Interviewer: What surface does this antibody Fv cover on its target, Immunity protein 53 of a polymorphic toxin system from Actinomycetes? Here are the sequences.

Target: MIRFDLAEFAAAVHRCAPRWERAGIRWTLTFGPEYDKPAAWVDCETGDSTGHLIVWTSGEAELDTADLTTGIVHPTHYDLTGPQELHTCLDELTNRLTGTV

Starting design: VH: DVQLQESGPSLVKPSQTLSLTCSVTGDSTKVYLISWIRKFPGNRLEYMGYVNNLGKTNYNPSLKSRISITRDTSKNQYYLDLNSVTTEDTATYYCANDLNFYWGQGTLVTVSA VL: DIVLTQSPATLSVTPGNSVSLSCRASQSIGYDLHWYQQKSHESPRLLIKFASILESGIPSRFSGSGSGTDFTLSINSVETEDFGMYFCQQLLKDPSTFGGGTKLEIK

Designer: Mostly two helical stretches, around Arg15 to Ala23 and His87 to Thr98, plus neighbouring loops. They offer arginines, an aspartate and uncharged patches. Binder residues are marked VH or VL and numbered sequentially along each chain; unmarked residues are the target's. All structures and binding effects here are computed, and none is measured. Each step is compared with the parent, the best design so far.

Interviewer: Do VH Asn100→Arg and VH Tyr102→Asp make this binder stickier?

Designer: No, it is predicted to be about equally sticky. In CDR-H3, VH Asn100 hydrogen-bonds to Asn95 and Thr98. Arginine bonds to the Asn95 backbone and rests against Thr98, apparently an even trade. VH Tyr102 only grazes Thr100, and aspartate makes no lasting contact. The parent stays.

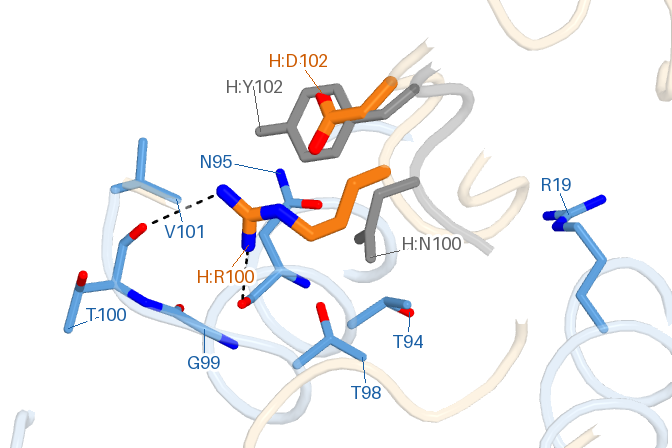
VH Asn100→Arg and VH Tyr102→Asp near Asn95, Thr98 and Thr100, with old side chains gray, new ones orange and target residues blue. Dashes in these pictures mark polar contacts in a single prediction; the text follows the consensus of the predictions, so the two can differ.

Interviewer: Do VL Ile53→Arg and VL Leu91→Tyr cost us anything in binding?

Designer: No cost; predicted binding holds, and the parent is unchanged. In CDR-L2, VL Arg53 trades isoleucine's contact with His87 for a salt bridge to Asp91. In CDR-L3, VL Tyr91 reaches Arg19 and makes a backbone hydrogen bond with Arg22, which leucine only brushes. But Arg22 loses its bonds to VH Tyr47 and VH Asp98, so gains and losses may cancel.

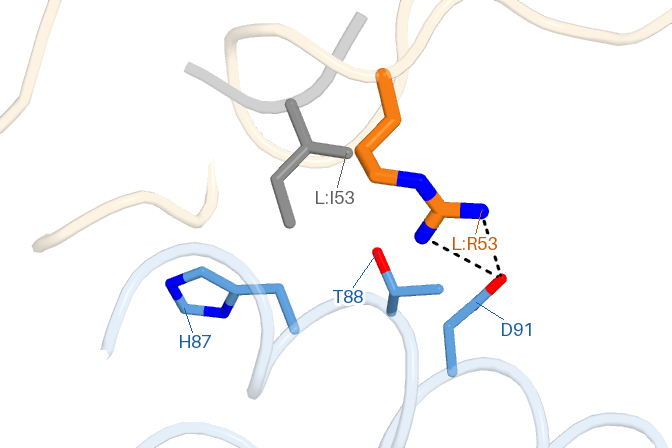
VL Ile53→Arg beside His87, Thr88 and Asp91.

Interviewer: I'm thinking about VH Asn52→Trp with VH Leu99→Phe. Worth it?

Designer: Probably not; binding is predicted to fall sharply. In the parent, VH Asn52 in CDR-H2 hydrogen-bonds to the Arg22 backbone, and VH Leu99 in CDR-H3 nestles among Arg19, Ala23, Thr94 and Thr98. Large rings may crowd both sites, but the variant cannot be placed reliably, so that is a guess.

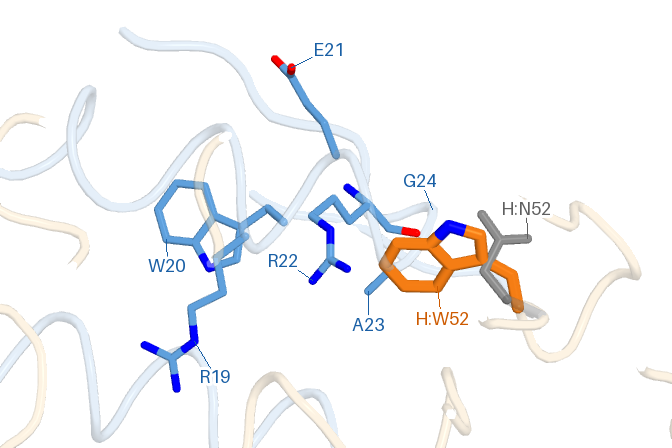
VH Asn52→Trp laid onto the parent's pose, near Arg22, Ala23 and Gly24.

Interviewer: Which direction does affinity move with VL Leu91→Tyr and VL Asp94→Tyr?

Designer: Steeply downward in the prediction, with no dependable binding geometry. Both sit in CDR-L3, where VL Leu91 skims Arg22 and VL Asp94 forms a salt bridge with it. Since VL Tyr91 is tolerated in the earlier pairing, I suspect the loss of that negative charge.

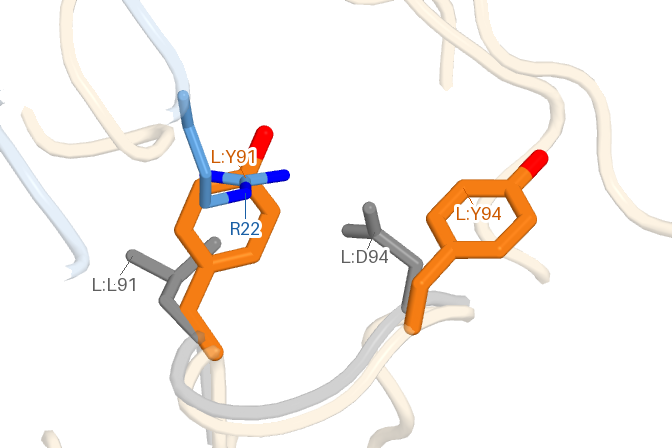
VL Asp94→Tyr and VL Leu91→Tyr laid onto the parent's pose, beside Arg22.

Interviewer: Do VH Lys30→Arg and VH Tyr32→Leu make it stickier?

Designer: Yes, stickier in the model, and this becomes the parent. In CDR-H1, lysine hardly reaches Asp48 and Thr98, whereas arginine bridges to Asp67 and lies against Thr98. Leucine gives up tyrosine's hydrogen bonds to Thr46 and Asp48, but still touches Thr46 and Thr98 and adds the nonpolar Ile25. Either substitution could be responsible. Meanwhile Arg22 exchanges its bonds to VH Tyr47 and VH Asp98 for a backbone hydrogen bond with VL Leu91.

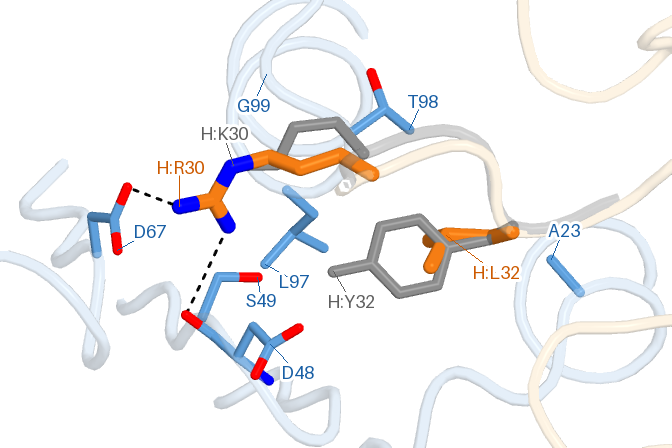
VH Lys30→Arg and VH Tyr32→Leu near Asp48, Asp67 and Thr98.

Interviewer: Is there a cost to VH Tyr50→Gly with VH Asn52→Tyr?

Designer: Yes, much of the predicted binding is lost. These CDR-H2 residues hold Arg22, the tyrosine by leaning on it and the asparagine by bonding to its backbone. Glycine removes a supporting ring, and tyrosine may be too long to replace asparagine. The variant's position is too uncertain to confirm either idea.

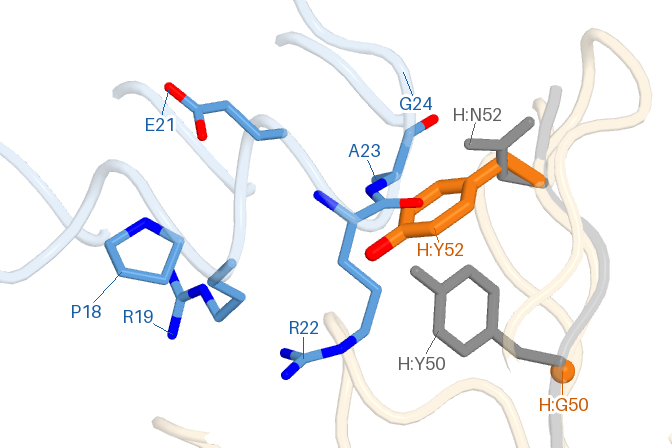
VH Asn52→Tyr and VH Tyr50→Gly laid onto the parent's pose, near Arg22 and Ala23.

Interviewer: Would VH Leu99→Trp with VL Asp94→Leu be worth it?

Designer: Probably not; a large drop is expected, again without a trustworthy pose. Tryptophan brings bulk to leucine's place between the helices, while VL Leu94 cannot form aspartate's salt bridge with Arg22. Both could contribute.

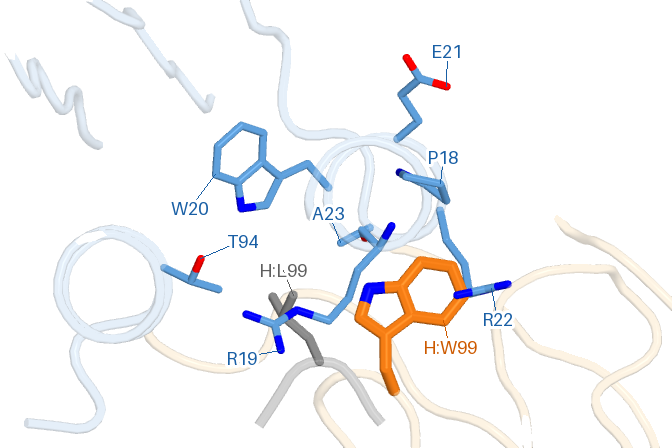
VH Leu99→Trp laid onto the parent's pose, among Arg19, Ala23 and Thr94.

Interviewer: Where does affinity go with VL Leu54→Phe?

Designer: Nowhere; the computed affinity stays put. Neither side chain at this CDR-L2 position keeps in contact with the target. VH Leu99 picks up Ile25, without evident benefit, and we keep the parent.

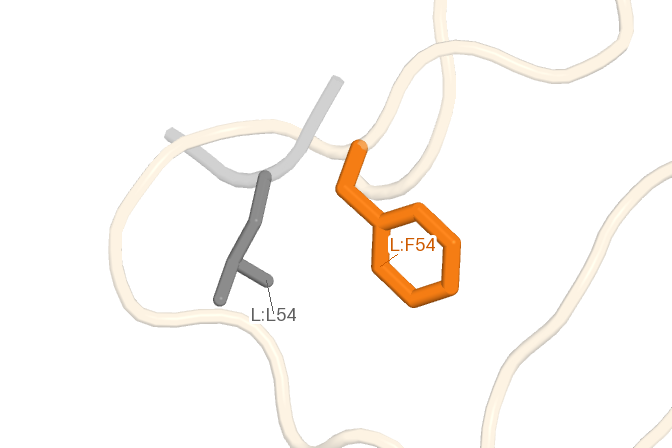
VL Leu54→Phe, with no target residue close enough to be drawn.

Interviewer: Is it stickier with VH Leu99→Trp and VL Leu91→Gln?

Designer: No, it is predicted to be less sticky. Tryptophan keeps leucine's neighbours and adds Trp20 and Ile25. However, glutamine loses the backbone hydrogen bond with Arg22, and VH Asn100 lets go of Asn95, though VH Tyr47 regains Arg22. Touching more of the target does not guarantee a better fit, and I cannot separate the two substitutions.

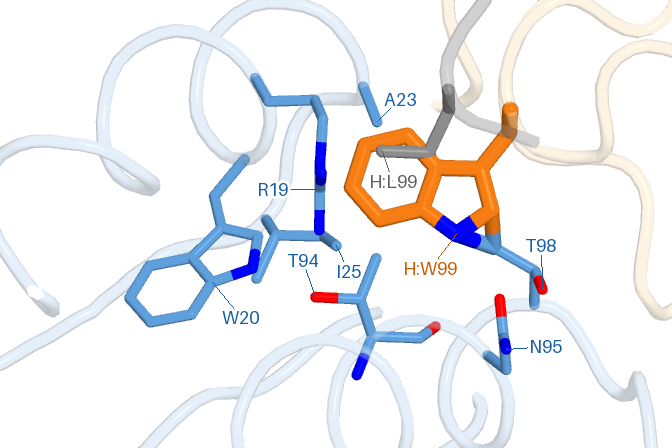
VH Leu99→Trp among Arg19, Trp20, Ala23, Ile25 and Thr98.

Interviewer: Do VH Asn100→Asp and VL Leu92→Asp cost us anything?

Designer: Yes, modelled binding is lost. VH Asp100 keeps the hydrogen bond to Thr98 but drops the one to Asn95. In CDR-L3, VL Asp92 scarcely meets Pro18, which leucine covers. Neither new charge finds a salt bridge, so perhaps nothing repays the cost of shedding water.

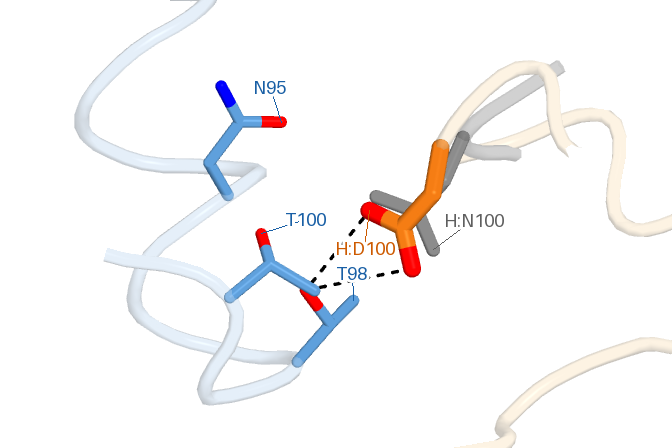
VH Asn100→Asp beside Asn95, Thr98 and Thr100.

Interviewer: How about VL Leu91→Tyr on its own? Worth it?

Designer: Probably, yes. A gain in binding is predicted, and we carry it forward. Tyrosine retains the backbone hydrogen bond with Arg22 and lies against both Arg19 and Arg22. An aromatic ring suits arginine's long chain and flat, positive tip, which plausibly explains the gain. Nearby, VL His34 now bonds to Arg19 and VL Phe50 shifts from Arg19 to His87, while VH Asn100 releases Asn95.

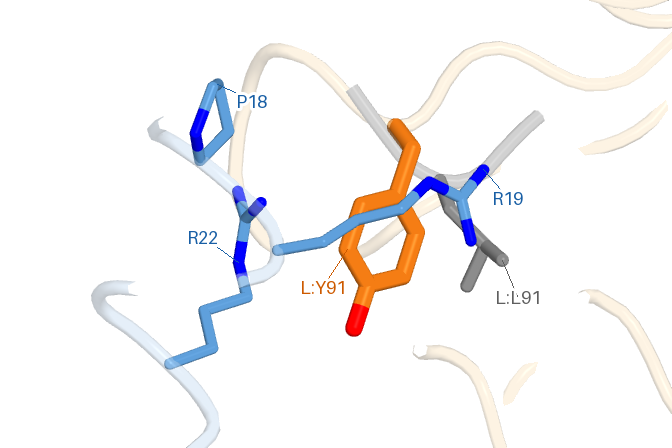
VL Leu91→Tyr beside Pro18, Arg19 and Arg22.

Interviewer: Which way does affinity move with VL Tyr91→Asp?

Designer: Downward, by prediction. Aspartate forms salt bridges with both Arg19 and Arg22 and keeps the backbone bond. Yet the ring's snug contact with Arg22 goes, as do the contacts of VH Leu99 with Ile25 and VL Phe50 with His87. I infer that shape matters more than charge here, so tyrosine stays.

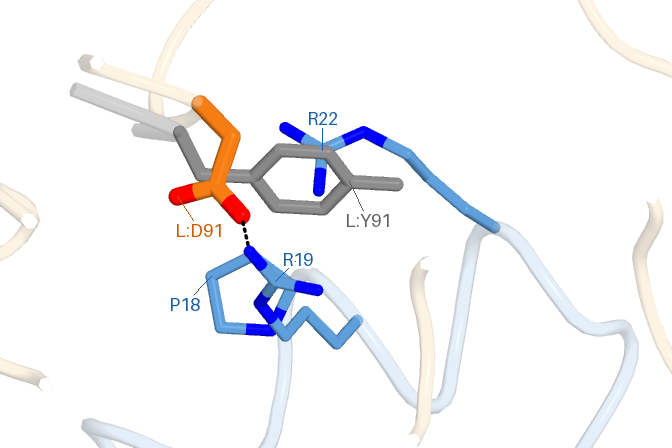
VL Tyr91→Asp beside Pro18, Arg19 and Arg22.

Interviewer: Do VL Leu54→Phe and VL Asp94→Glu together make it stickier?

Designer: Yes, stickier as computed, giving a new parent. Glutamate preserves the salt bridge with Arg22, and its longer chain also rests along that arginine. VL Phe54 now meets Gln84, adding a backbone hydrogen bond, and VL Tyr91 extends to Pro18. Phenylalanine alone is neutral on the earlier parent, but the setting differs, so glutamate cannot simply take the credit.

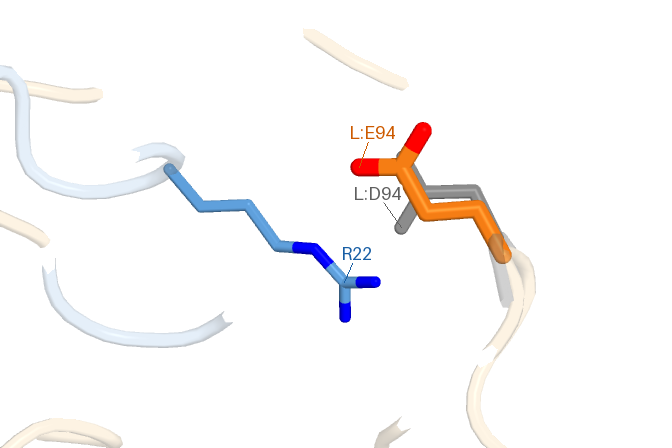
VL Asp94→Glu beside Arg22.

Interviewer: Does VL Tyr91→Thr cost any binding?

Designer: Yes, the predicted loss is large. Threonine keeps only the backbone bond with Arg22 and appears too short to cover Pro18, Arg19 and Arg22. The effects spread, with VH Leu99 leaving Trp20 and Ile25 and VH Asp98 losing a backbone bond with Arg19. The tyrosine may help seat the heavy chain too.

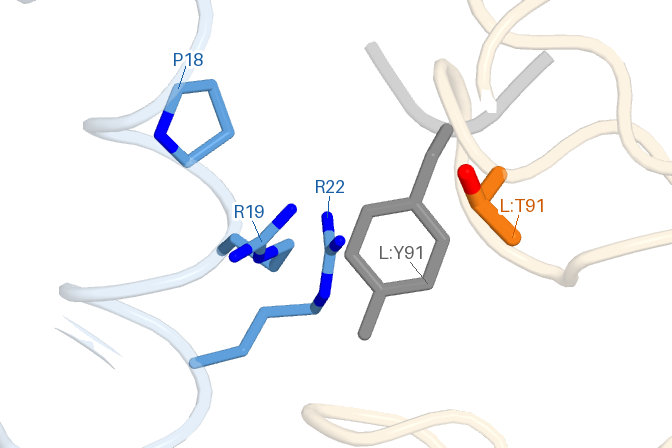
VL Tyr91→Thr beside Pro18, Arg19 and Arg22.

Interviewer: Is VL Phe54→Thr worth considering?

Designer: Probably not; binding is expected to fall. Threonine hardly reaches Gln84, and the backbone hydrogen bond disappears along with the ring. In this parent, phenylalanine seems to help hold CDR-L2 against the target, so it stays.

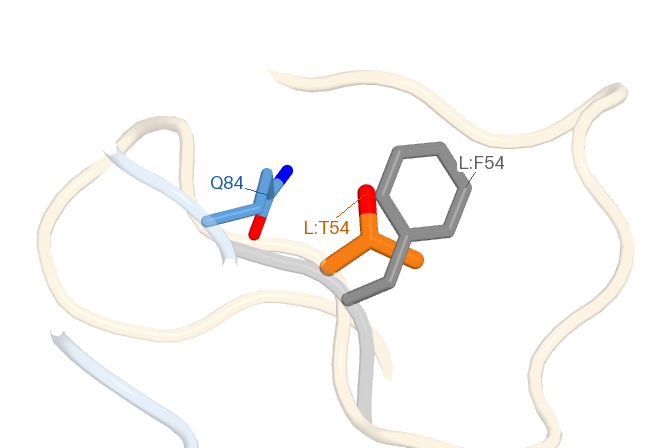
VL Phe54→Thr beside Gln84.

Interviewer: Which direction does affinity take with VH Leu99→Tyr?

Designer: Far downward in the model. Leucine fits among Arg19, Trp20, Ala23, Ile25 and Thr94. Tyrosine keeps Ala23 and Thr94 and adds Thr98, but misses the rest, and VL Tyr91 loses Pro18. A rigid ring with a polar tip probably suits this largely nonpolar pocket poorly. With the phenylalanine and tryptophan pairings, this argues for leucine.

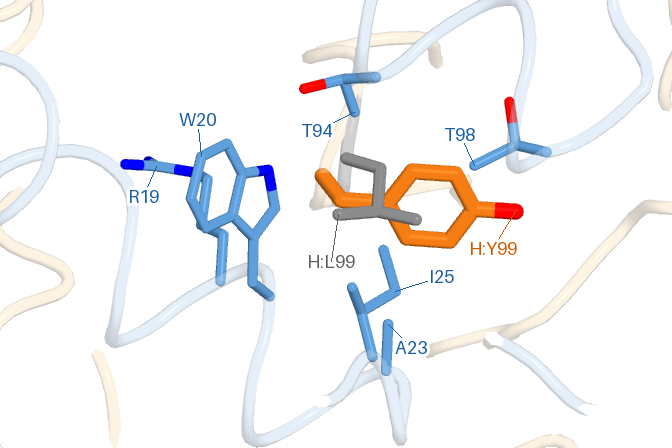
VH Leu99→Tyr among Arg19, Trp20, Ala23, Ile25, Thr94 and Thr98.

Interviewer: Do VH Asn52→Ile and VL Phe50→Glu make it stickier?

Designer: No, far less sticky, according to the prediction. Isoleucine's side chain cannot hydrogen-bond to the Arg22 backbone, and it makes only glancing contact. In CDR-L2, glutamate keeps Arg15 and bridges to Arg19 but abandons His87. The bonds from VL His34 and VH Asp98 to Arg19, and from VL Phe54 to Gln84, also vanish. The new contacts apparently cannot compensate, though the blame is hard to divide.

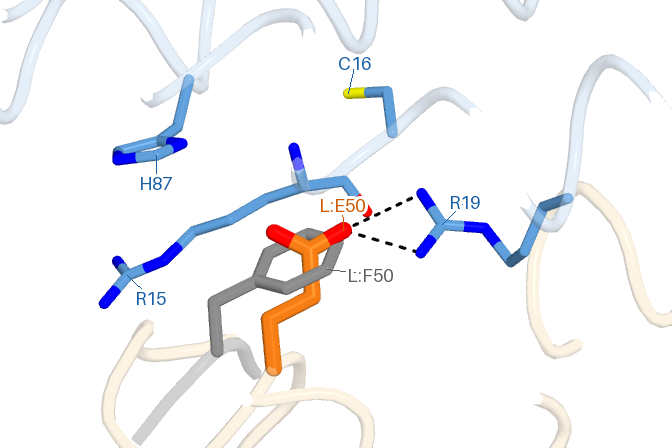
VL Phe50→Glu near Arg15, Arg19 and His87.

Interviewer: Do we pay anything for VL Ile53→Glu with VL Tyr91→Trp?

Designer: Yes, predicted binding drops heavily. Isoleucine lies across Pro83, Gln84 and His87. Glutamate hydrogen-bonds to His87 but leaves the others and brings a negative charge near the target's Asp91, while VL Phe54 loses Gln84. Tryptophan holds Arg22 but misses Pro18 and Arg19. Repulsion and poorer fit could both matter, and the parent stands.

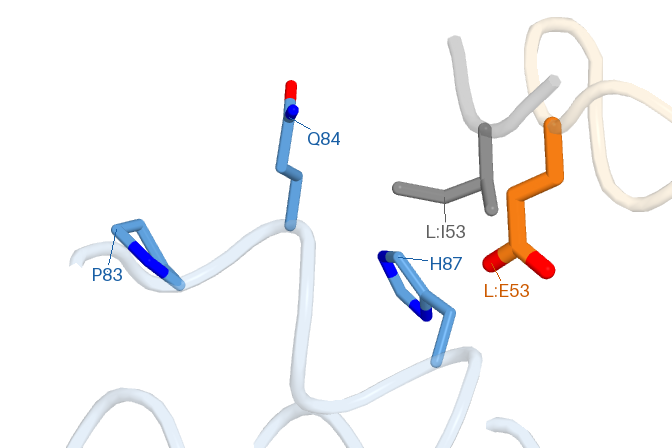
VL Ile53→Glu beside Pro83, Gln84 and His87.

Interviewer: Which design comes out best overall?

Designer: The one carrying VH Lys30→Arg, VH Tyr32→Leu, VL Leu54→Phe, VL Leu91→Tyr and VL Asp94→Glu. It is predicted to bind far better than the start, with a confidently modelled interface.

Final design: VH: DVQLQESGPSLVKPSQTLSLTCSVTGDSTRVLLISWIRKFPGNRLEYMGYVNNLGKTNYNPSLKSRISITRDTSKNQYYLDLNSVTTEDTATYYCANDLNFYWGQGTLVTVSA VL: DIVLTQSPATLSVTPGNSVSLSCRASQSIGYDLHWYQQKSHESPRLLIKFASIFESGIPSRFSGSGSGTDFTLSINSVETEDFGMYFCQQYLKEPSTFGGGTKLEIK

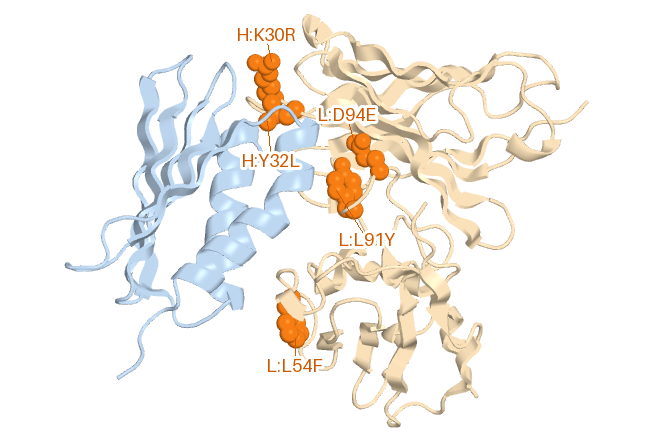
The whole final complex, with the target pale blue, the binder pale orange and side chains that differ from the start as orange spheres.

Interviewer: So what does this target want from a binder?

Designer: The predictions favor surrounding Arg19 and Arg22 with tyrosine at VL 91, an acid at VL 94, and VH Tyr50 and the small, polar VH Asn52 alongside. They favor leucine at VH 99, between the helices. At the edges, the best design sets VH Leu32 against Ile25 and Leu97, and VH Arg30 against an aspartate, Asp48 in the final model. VL Phe50, VL Ile53 and VL Phe54 cover the patch around Gln84 and His87, while VL Lys49 pairs with Asp91.

They disfavor aromatic rings at VH 99 and short side chains at VL 91. With less certainty, since those substitutions come in pairs, they argue against replacing VH Asn52, removing the charge at VL 94, or adding an acid near the target's Asp91. Even beside these arginines, a new salt bridge is not predicted to make up for a well-fitted ring.